The surface this antibody Fv comes to cover is a patch of helices and adjoining loops, mixing hydrophobic and charged side chains, on a putative mitochondrial import inner membrane translocase subunit TIM14 from Eumetazoa.

Target sequence: MKSFPTMDVNNKYYKGGFEPQMTKREACLILGISPSANKLKIKEAHKRIMLLNHPDKGGSPYLAAKINEAKDFIENNK

Starting design: VH: EVQLQQSGPELVKPGASVKVSCKASGYTFNLDYVYWVKQNHGESLEWIAYINPLIGIAFYNQKFQGKATVTLDKSSSTAFMHLNSLTSEDSAVYYCARGFLSPEFWGQGTLVTVSA VL: QAVVTQESALTTSPGETVTLTCRSSTGAITEADDVNWVQEKPDHLFSGLIGVISSRFPGVPARFSGSLTGDKAVLTITGAQTEDEAIYFCALDDDDPIVFGGGTKLTVL

Predicted complex (target, then binder):
Amino acid sequence: MKSFPTMDVNNKYYKGGFEPQMTKREACLILGISPSANKLKIKEAHKRIMLLNHPDKGGSPYLAAKINEAKDFIENNK
Amino acid sequence: EVQLQQSGPELVKPGASVKVSCKASGYTFNLDYVYWVKQNHGESLEWIAYINPLIGIAFYNQKFQGKATVTLDKSSSTAFMHLNSLTSEDSAVYYCARGFLSPEFWGQGTLVTVSA
Amino acid sequence: QAVVTQESALTTSPGETVTLTCRSSTGAITEADDVNWVQEKPDHLFSGLIGVISSRFPGVPARFSGSLTGDKAVLTITGAQTEDEAIYFCALDDDDPIVFGGGTKLTVL
């Protein structure tokens, strides 16, 4: 994963959680794919992450929503 | 400057477990991955796992499933890798690295020696 | 599983342009394959050079460039310096397992 400076460059404290508005970087991080991933890689990554977020493995509806949001973001923003 | 400080060398007997730590200092992005890499006998590199700090899900090289477990402690900016049931084939230098989609910053390495 | 192949060793001279190659056993390397380049200097000093095929990390000298040529990935050092003597690994993120090449030892004489 490539490290990019963000608006948090000067923040010395670890900052967890999701950004208020989805970004391409965040969507790619959630799905574990590069920004140049093709449609097949996006579909397979989404499926893999959703299976890993299964309730039987400690997954949550909140994370499922974020994973779906990430996929929709990438597909709608080319 | 970003620095990744790994725990010190381990000398252990076969069948034991080790836990390697990797503490980030300086500037740290919460939107990057933590990678774990094995260097065999000073040459070849093998990817072990990476962990997505945002969703807390780890991705493993199938070769290392059951062998390695990776975790994060976000409050201390420290990543951990636990290796179980060690054999002489696990003797190697282990690295943590961080970056978005690519390992940009690397730790100094942790030598693990498994000796009867 | 892919095998990633690199030249085992190359020798160049200061000021020369040298190219290092990275090939996949599973087929041509394309923009979808996210090639990375990593430098190992003496005493296990690792640092990333290039991510996502051609993007230099901050602080990496402009003489380093990454590209795709034909069916392979290439790292080009334009005007090699003595300090560039190192081992260079490519890493291919083609599917779930990231695969490292065997590394190229570059000697600058």

All structures and outcomes here come from computational prediction, not measurement. Binder residues carry H: (heavy chain) or L: (light chain), and target residues have no prefix. Numbering is sequential along each chain. The parent is the best design so far.

## Trial 1

H:Leu31Ile + H:Asp32Thr alters CDR-H1 of the starting design, which has no reliable pose from which to read contacts. The pair is predicted to weaken binding and is dropped. The variant also lacks a reliable pose, so the loss is unexplained.

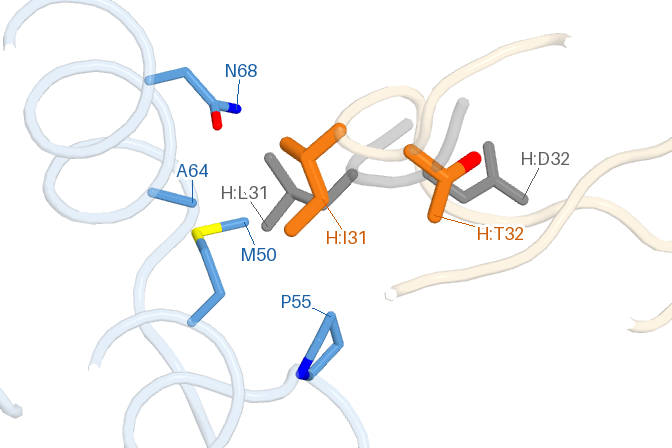
H:Leu31Ile + H:Asp32Thr, with old side chains gray, new ones orange, and target residues Met50, Pro55, Ala64 and Asn68 blue. Here and below, any dashes link polar atoms that lie close in one sampled model; the text goes by what most predictions agree on, which may be fewer bonds.

## Trial 2

L:Asp34Ile + L:Ile53Glu removes an acid from CDR-L1 and adds one to CDR-L2, neither position having defined contacts. The computed verdict is strongly stabilizing for binding, and the variant becomes the parent.

In the pose that emerges, L:Ile34 lies against Ile33 and Ser34, while L:Glu53 touches Pro35 and hydrogen-bonds to Ser36. Matching this loop's hydrophobic and hydroxyl groups probably anchors the light chain, though neither replacement is tested alone.

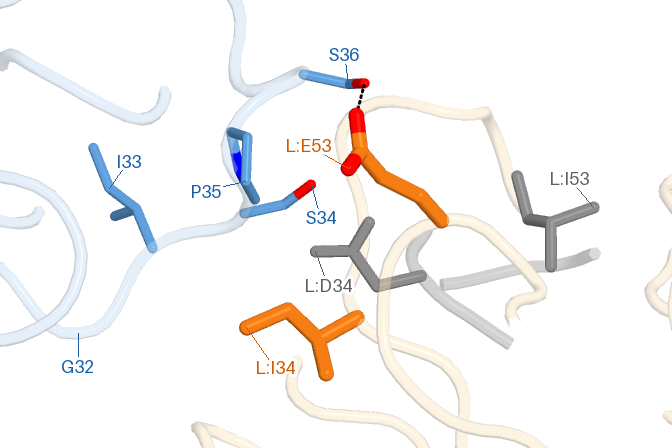
L:Asp34Ile + L:Ile53Glu with the target loop from Gly32 to Ser36.

## Trial 3

H:Phe59Trp + H:Phe100Arg replaces a CDR-H2 ring resting on Ile49 and Leu52 and a CDR-H3 ring resting on Arg25 and Leu29. Modelled affinity declines sharply, and the parent stays. The binder can no longer be placed reliably. Tryptophan may be too bulky, or the new arginine may repel Arg25.

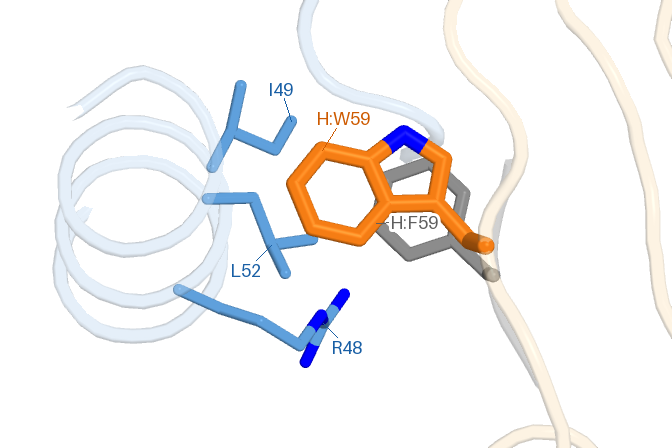
H:Phe59Trp with Arg48, Ile49 and Leu52.

## Trial 4

H:Leu54Arg + L:Glu53Ser changes a CDR-H2 leucine touching Phe18, Glu26 and Ile30, along with the glutamate bonded to Ser36. Computed against the parent, the outcome is negative for binding, and both are dropped.

H:Arg54 forms a salt bridge with Glu26 and a backbone hydrogen bond with Gly17, but sits near the positive Arg25. L:Ser53 makes no lasting contact. Repulsion, the lost Ser36 bond or both may outweigh the gains.

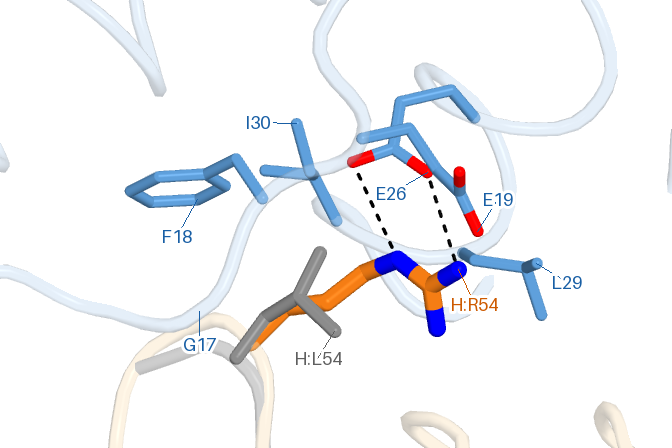
H:Leu54Arg with Gly17, Phe18, Glu26, Leu29 and Ile30.

## Trial 5

H:Tyr33Arg + L:Ile34Tyr replaces a CDR-H1 tyrosine hydrogen-bonded to the backbone of Leu29 and Gly32, and the isoleucine on Ile33 and Ser34. Introduced into the parent, the pair produces a predicted loss in binding and is not kept.

H:Arg33 only grazes the target. L:Tyr34 reaches Lys41 and bonds to the Ser34 backbone, but the pose shifts and L:Asp33 loses its salt bridge to Lys41. Either the missing heavy-chain ring or the added light-chain bulk could be responsible.

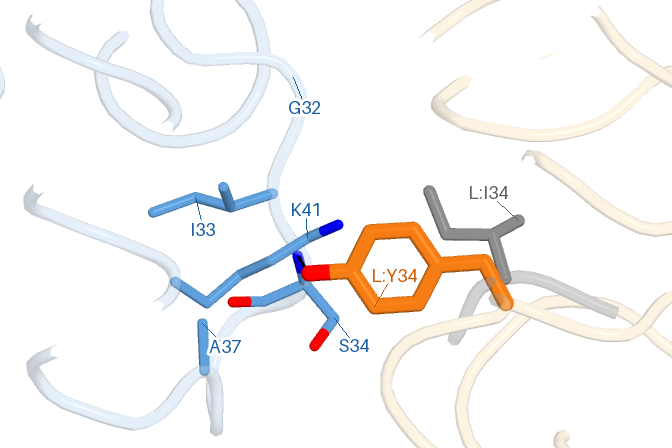
L:Ile34Tyr with Ile33, Ser34, Ala37 and Lys41.

## Trial 6

H:Phe100Tyr adds a hydroxyl to the ring lying on Arg25 and Leu29. Predicted affinity is higher, making this the new parent. H:Tyr100 keeps both contacts and adds a hydrogen bond to the Arg25 backbone. That bond likely explains the gain, even though H:Asn52 loses one to the Ile30 backbone.

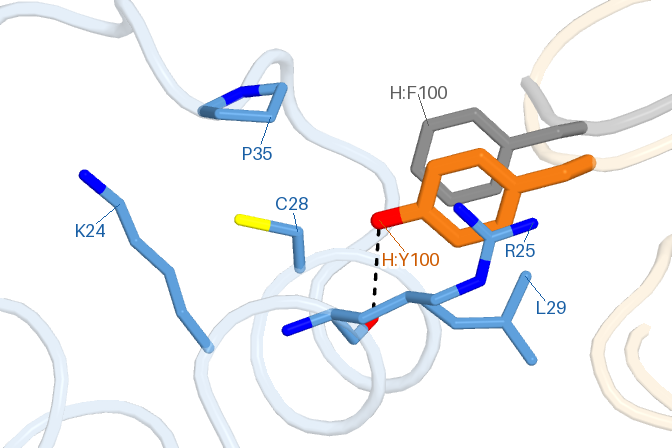
H:Phe100Tyr with Lys24, Arg25, Cys28 and Leu29.

## Trial 7

H:Tyr33Phe + H:Phe59Leu removes the hydroxyl beside Leu29 and Gly32 and shrinks the side chain now touching Arg48, Ile49 and Leu52. The pair is predicted to strengthen binding, and both replacements carry forward.

Each new residue keeps its neighbours, although H:Phe33 gives up the backbone hydrogen bonds. The contacts do not explain the gain; leucine may simply fit the helix more comfortably.

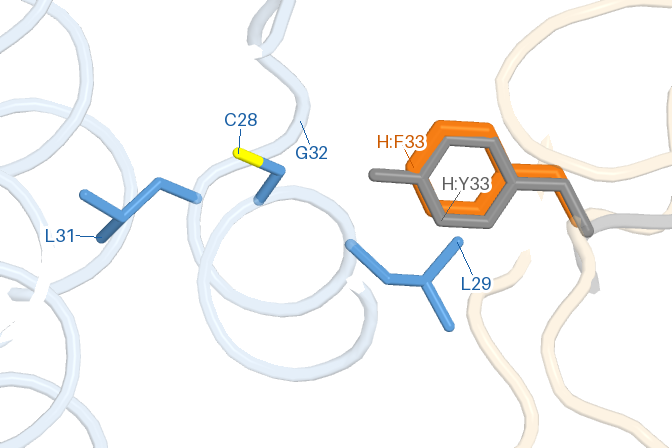
H:Tyr33Phe with Cys28, Leu29, Leu31 and Gly32.

## Trial 8

L:Ala32Glu + L:Glu53Ile changes a CDR-L1 alanine tucked against Ala37, Asn38 and Lys41, and the glutamate at Pro35 and Ser36. The modelled verdict is destabilizing for binding, so the parent stands.

L:Glu32 hydrogen-bonds to Asn38 but leaves Ala37, L:Ile53 finds no steady partner, and the pose moves. Crowding at the first position and the lost bond at the second are both plausible causes.

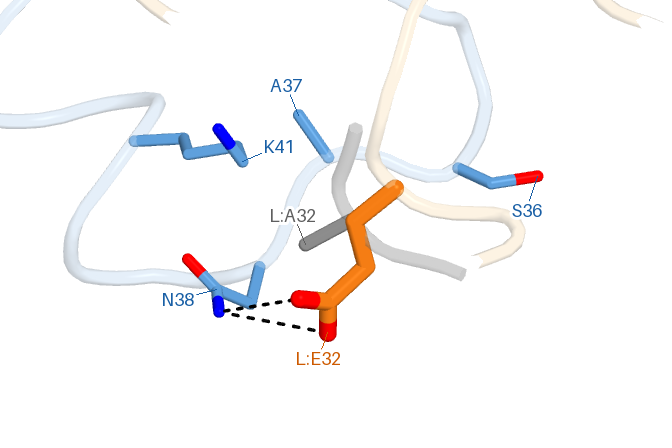
L:Ala32Glu with Ser36, Ala37, Asn38 and Lys41.

## Trial 9

L:Asp95Glu lengthens a CDR-L3 acid that has a salt bridge to Lys41 and a backbone hydrogen bond to Arg48. Computed affinity is on par with the parent, which is retained. L:Glu95 merely brushes both residues, suggesting that this bridge is dispensable, perhaps because other acids also serve Lys41.

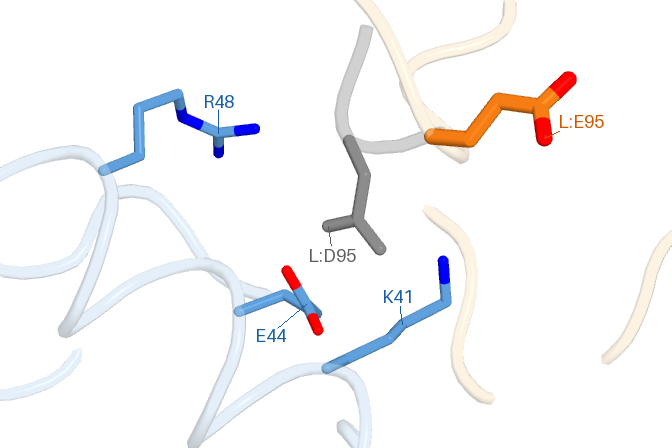
L:Asp95Glu with Lys41, Glu44 and Arg48.

## Trial 10

H:Leu31Tyr puts a ring where leucine contacts Arg25, Glu26 and Leu29. The computed outcome is negative for binding, and leucine stays. H:Tyr31 keeps Leu29 and hydrogen-bonds to Glu19 but loses Arg25 and Glu26. The new bond apparently does not repay the lost packing along the helix.

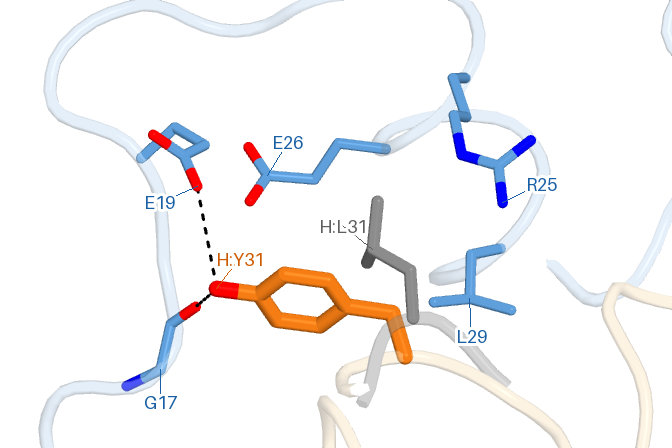
H:Leu31Tyr with Glu19, Arg25, Glu26 and Leu29.

## Trial 11

L:Ala32Met enlarges the alanine beside Ala37, Asn38 and Lys41. It produces a predicted loss in binding and is dropped. Methionine touches the same residues, but the pose shifts, as it does with glutamate here, suggesting little room for a long side chain.

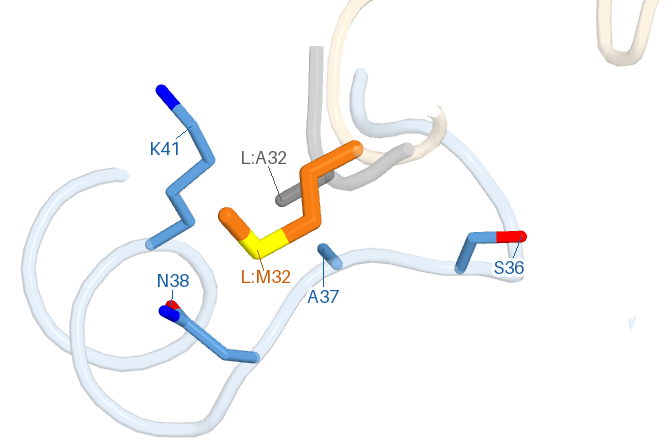
L:Ala32Met with Ser36, Ala37, Asn38 and Lys41.

## Trial 12

H:Leu59Phe + H:Leu101Phe replaces the leucine on Arg48, Ile49 and Leu52 and a CDR-H3 leucine on Cys28, Leu29 and Gly32. Expected affinity is far lower, and the parent is unchanged. No dependable pose remains. Earlier parents dock with H:Phe59, so crowding by H:Phe101 is a reasonable suspect, though both may contribute.

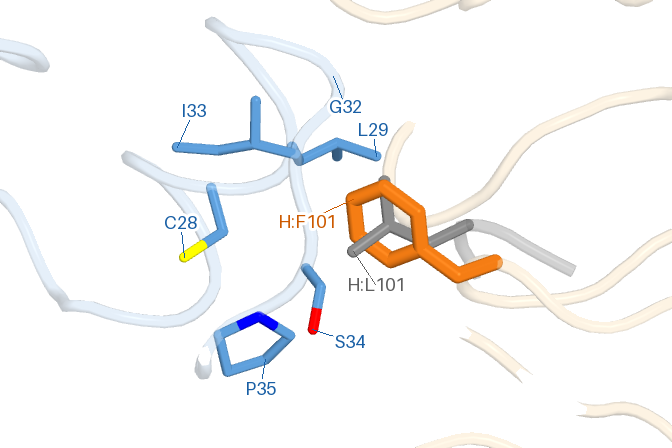
H:Leu101Phe with Cys28, Leu29, Gly32 and Ile33.

## Trial 13

H:Ile55Leu + H:Tyr100Phe reshapes a CDR-H2 side chain touching Phe18, Ile30 and Leu63, and removes the hydroxyl bonded to Arg25. The pair weakens predicted binding and is discarded.

H:Leu55 keeps Ile30 but trades Phe18 and Leu63 for Ile67, and H:Phe100 lacks the backbone bond. Trial 6 suggests that the hydroxyl accounts for at least part of the loss.

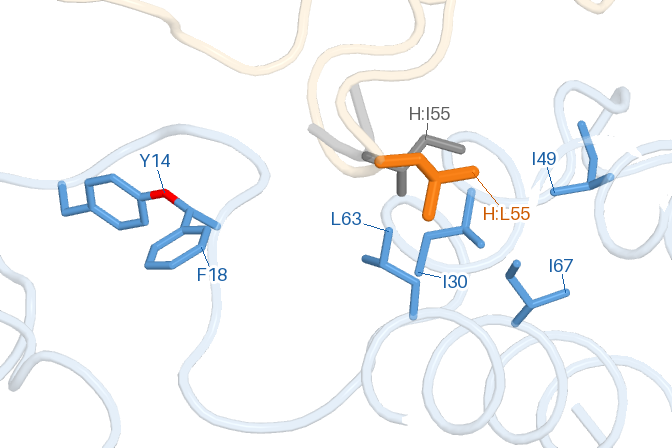
H:Ile55Leu with Phe18, Ile30, Leu63 and Ile67.

## Trial 14

H:Ile57Gln + H:Leu59Phe changes the CDR-H2 isoleucine on Leu52 and Asn53 and the leucine on Arg48, Ile49 and Leu52. The predicted verdict is strongly destabilizing for binding, and neither is kept. The variant has no trustworthy pose. A polar amide next to a larger ring may spoil the hydrophobic cover over Leu52.

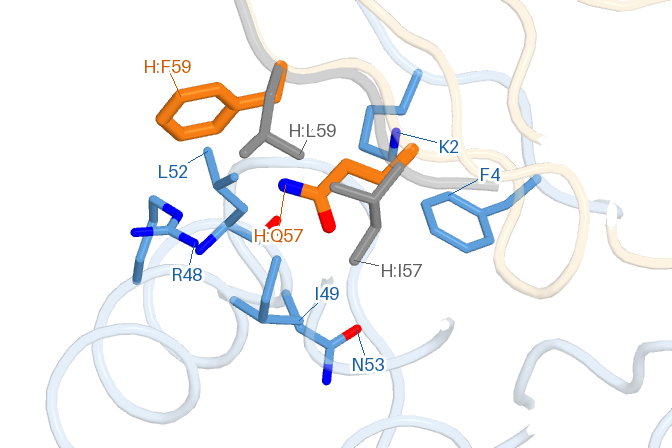
H:Ile57Gln + H:Leu59Phe with Arg48, Ile49, Leu52 and Asn53.

## Trial 15

H:Phe33Leu + L:Asp94Val replaces the ring on Leu29 and Gly32 and a CDR-L3 acid paired with Lys41. Modelled affinity roughly matches that of the parent, which stays.

The pose shifts, H:Leu33 touches only Leu29, and L:Val94 makes a backbone hydrogen bond to Lys41. The salt bridges from both L:Asp94 and L:Asp95 disappear, so they seem to contribute little, unless the other changes compensate.

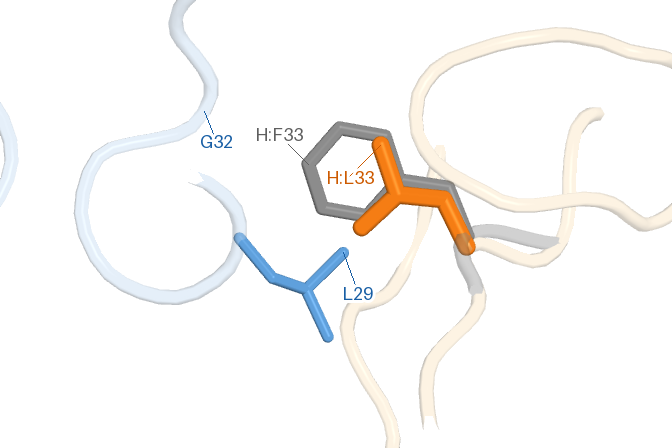
H:Phe33Leu with Leu29 and Gly32.

## Trial 16

H:Tyr100Phe + L:Glu53Thr alters the residues hydrogen-bonded to the Arg25 backbone and to Ser36. Computed against the parent, the outcome is strongly negative for binding, and both are dropped.

H:Phe100 still lies on Arg25 and Leu29 without the bond, while L:Thr53 makes no persistent contact. Losing a polar anchor on each chain probably explains the size of the decline.

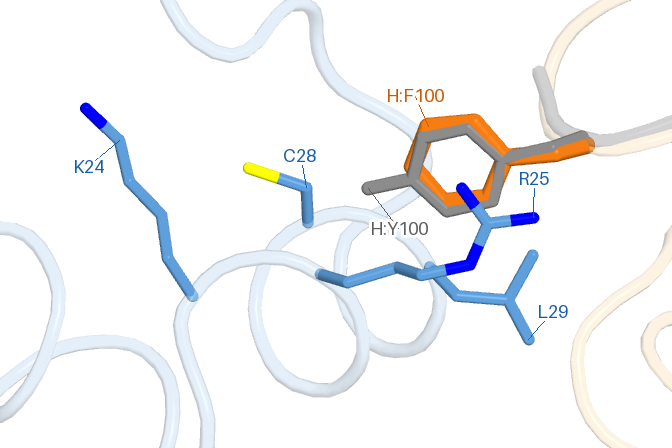
H:Tyr100Phe with Lys24, Arg25, Cys28 and Leu29.

## The design and its interface

The overall best is the trial 7 design, carrying H:Tyr33Phe + H:Phe59Leu + H:Phe100Tyr + L:Asp34Ile + L:Ile53Glu. It has a confidently modelled interface and is predicted to bind far better than the start.

Final design: VH: EVQLQQSGPELVKPGASVKVSCKASGYTFNLDFVYWVKQNHGESLEWIAYINPLIGIALYNQKFQGKATVTLDKSSSTAFMHLNSLTSEDSAVYYCARGYLSPEFWGQGTLVTVSA VL: QAVVTQESALTTSPGETVTLTCRSSTGAITEADIVNWVQEKPDHLFSGLIGVESSRFPGVPARFSGSLTGDKAVLTITGAQTEDEAIYFCALDDDDPIVFGGGTKLTVL

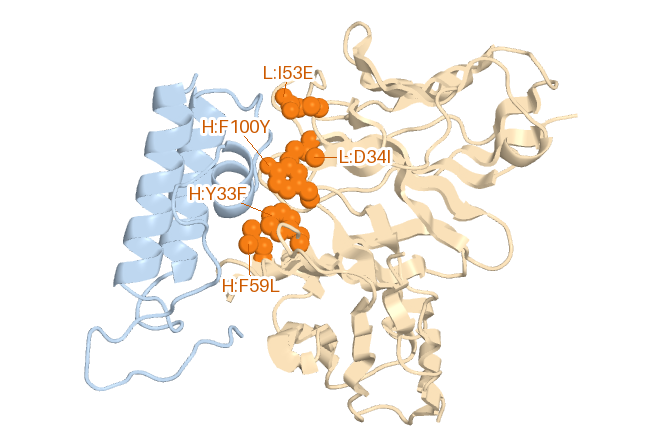
The whole complex, with the target pale blue, the binder pale orange and side chains that differ from the start as orange spheres.

The predictions favor a largely hydrophobic heavy-chain surface. H:Leu31, H:Phe33, H:Leu54, H:Tyr100 and H:Leu101 surround Leu29, with the tyrosine also bonding to the Arg25 backbone. H:Leu54 and H:Ile55 cover Phe18 and Ile30, while the aliphatic H:Ile57 and H:Leu59 cover Leu52.

On the light chain, they favor a small L:Ala32, a hydrophobic L:Ile34, and L:Glu53 reaching Ser36, which serine, threonine and isoleucine all fail to do. Acids surround Lys41, though those in CDR-L3 appear replaceable.

The predictions argue against tyrosine in place of H:Leu31 and long side chains in place of L:Ala32. On the evidence of paired replacements only, they also disfavor arginine, glutamine or extra aromatic bulk within the heavy chain's hydrophobic patch.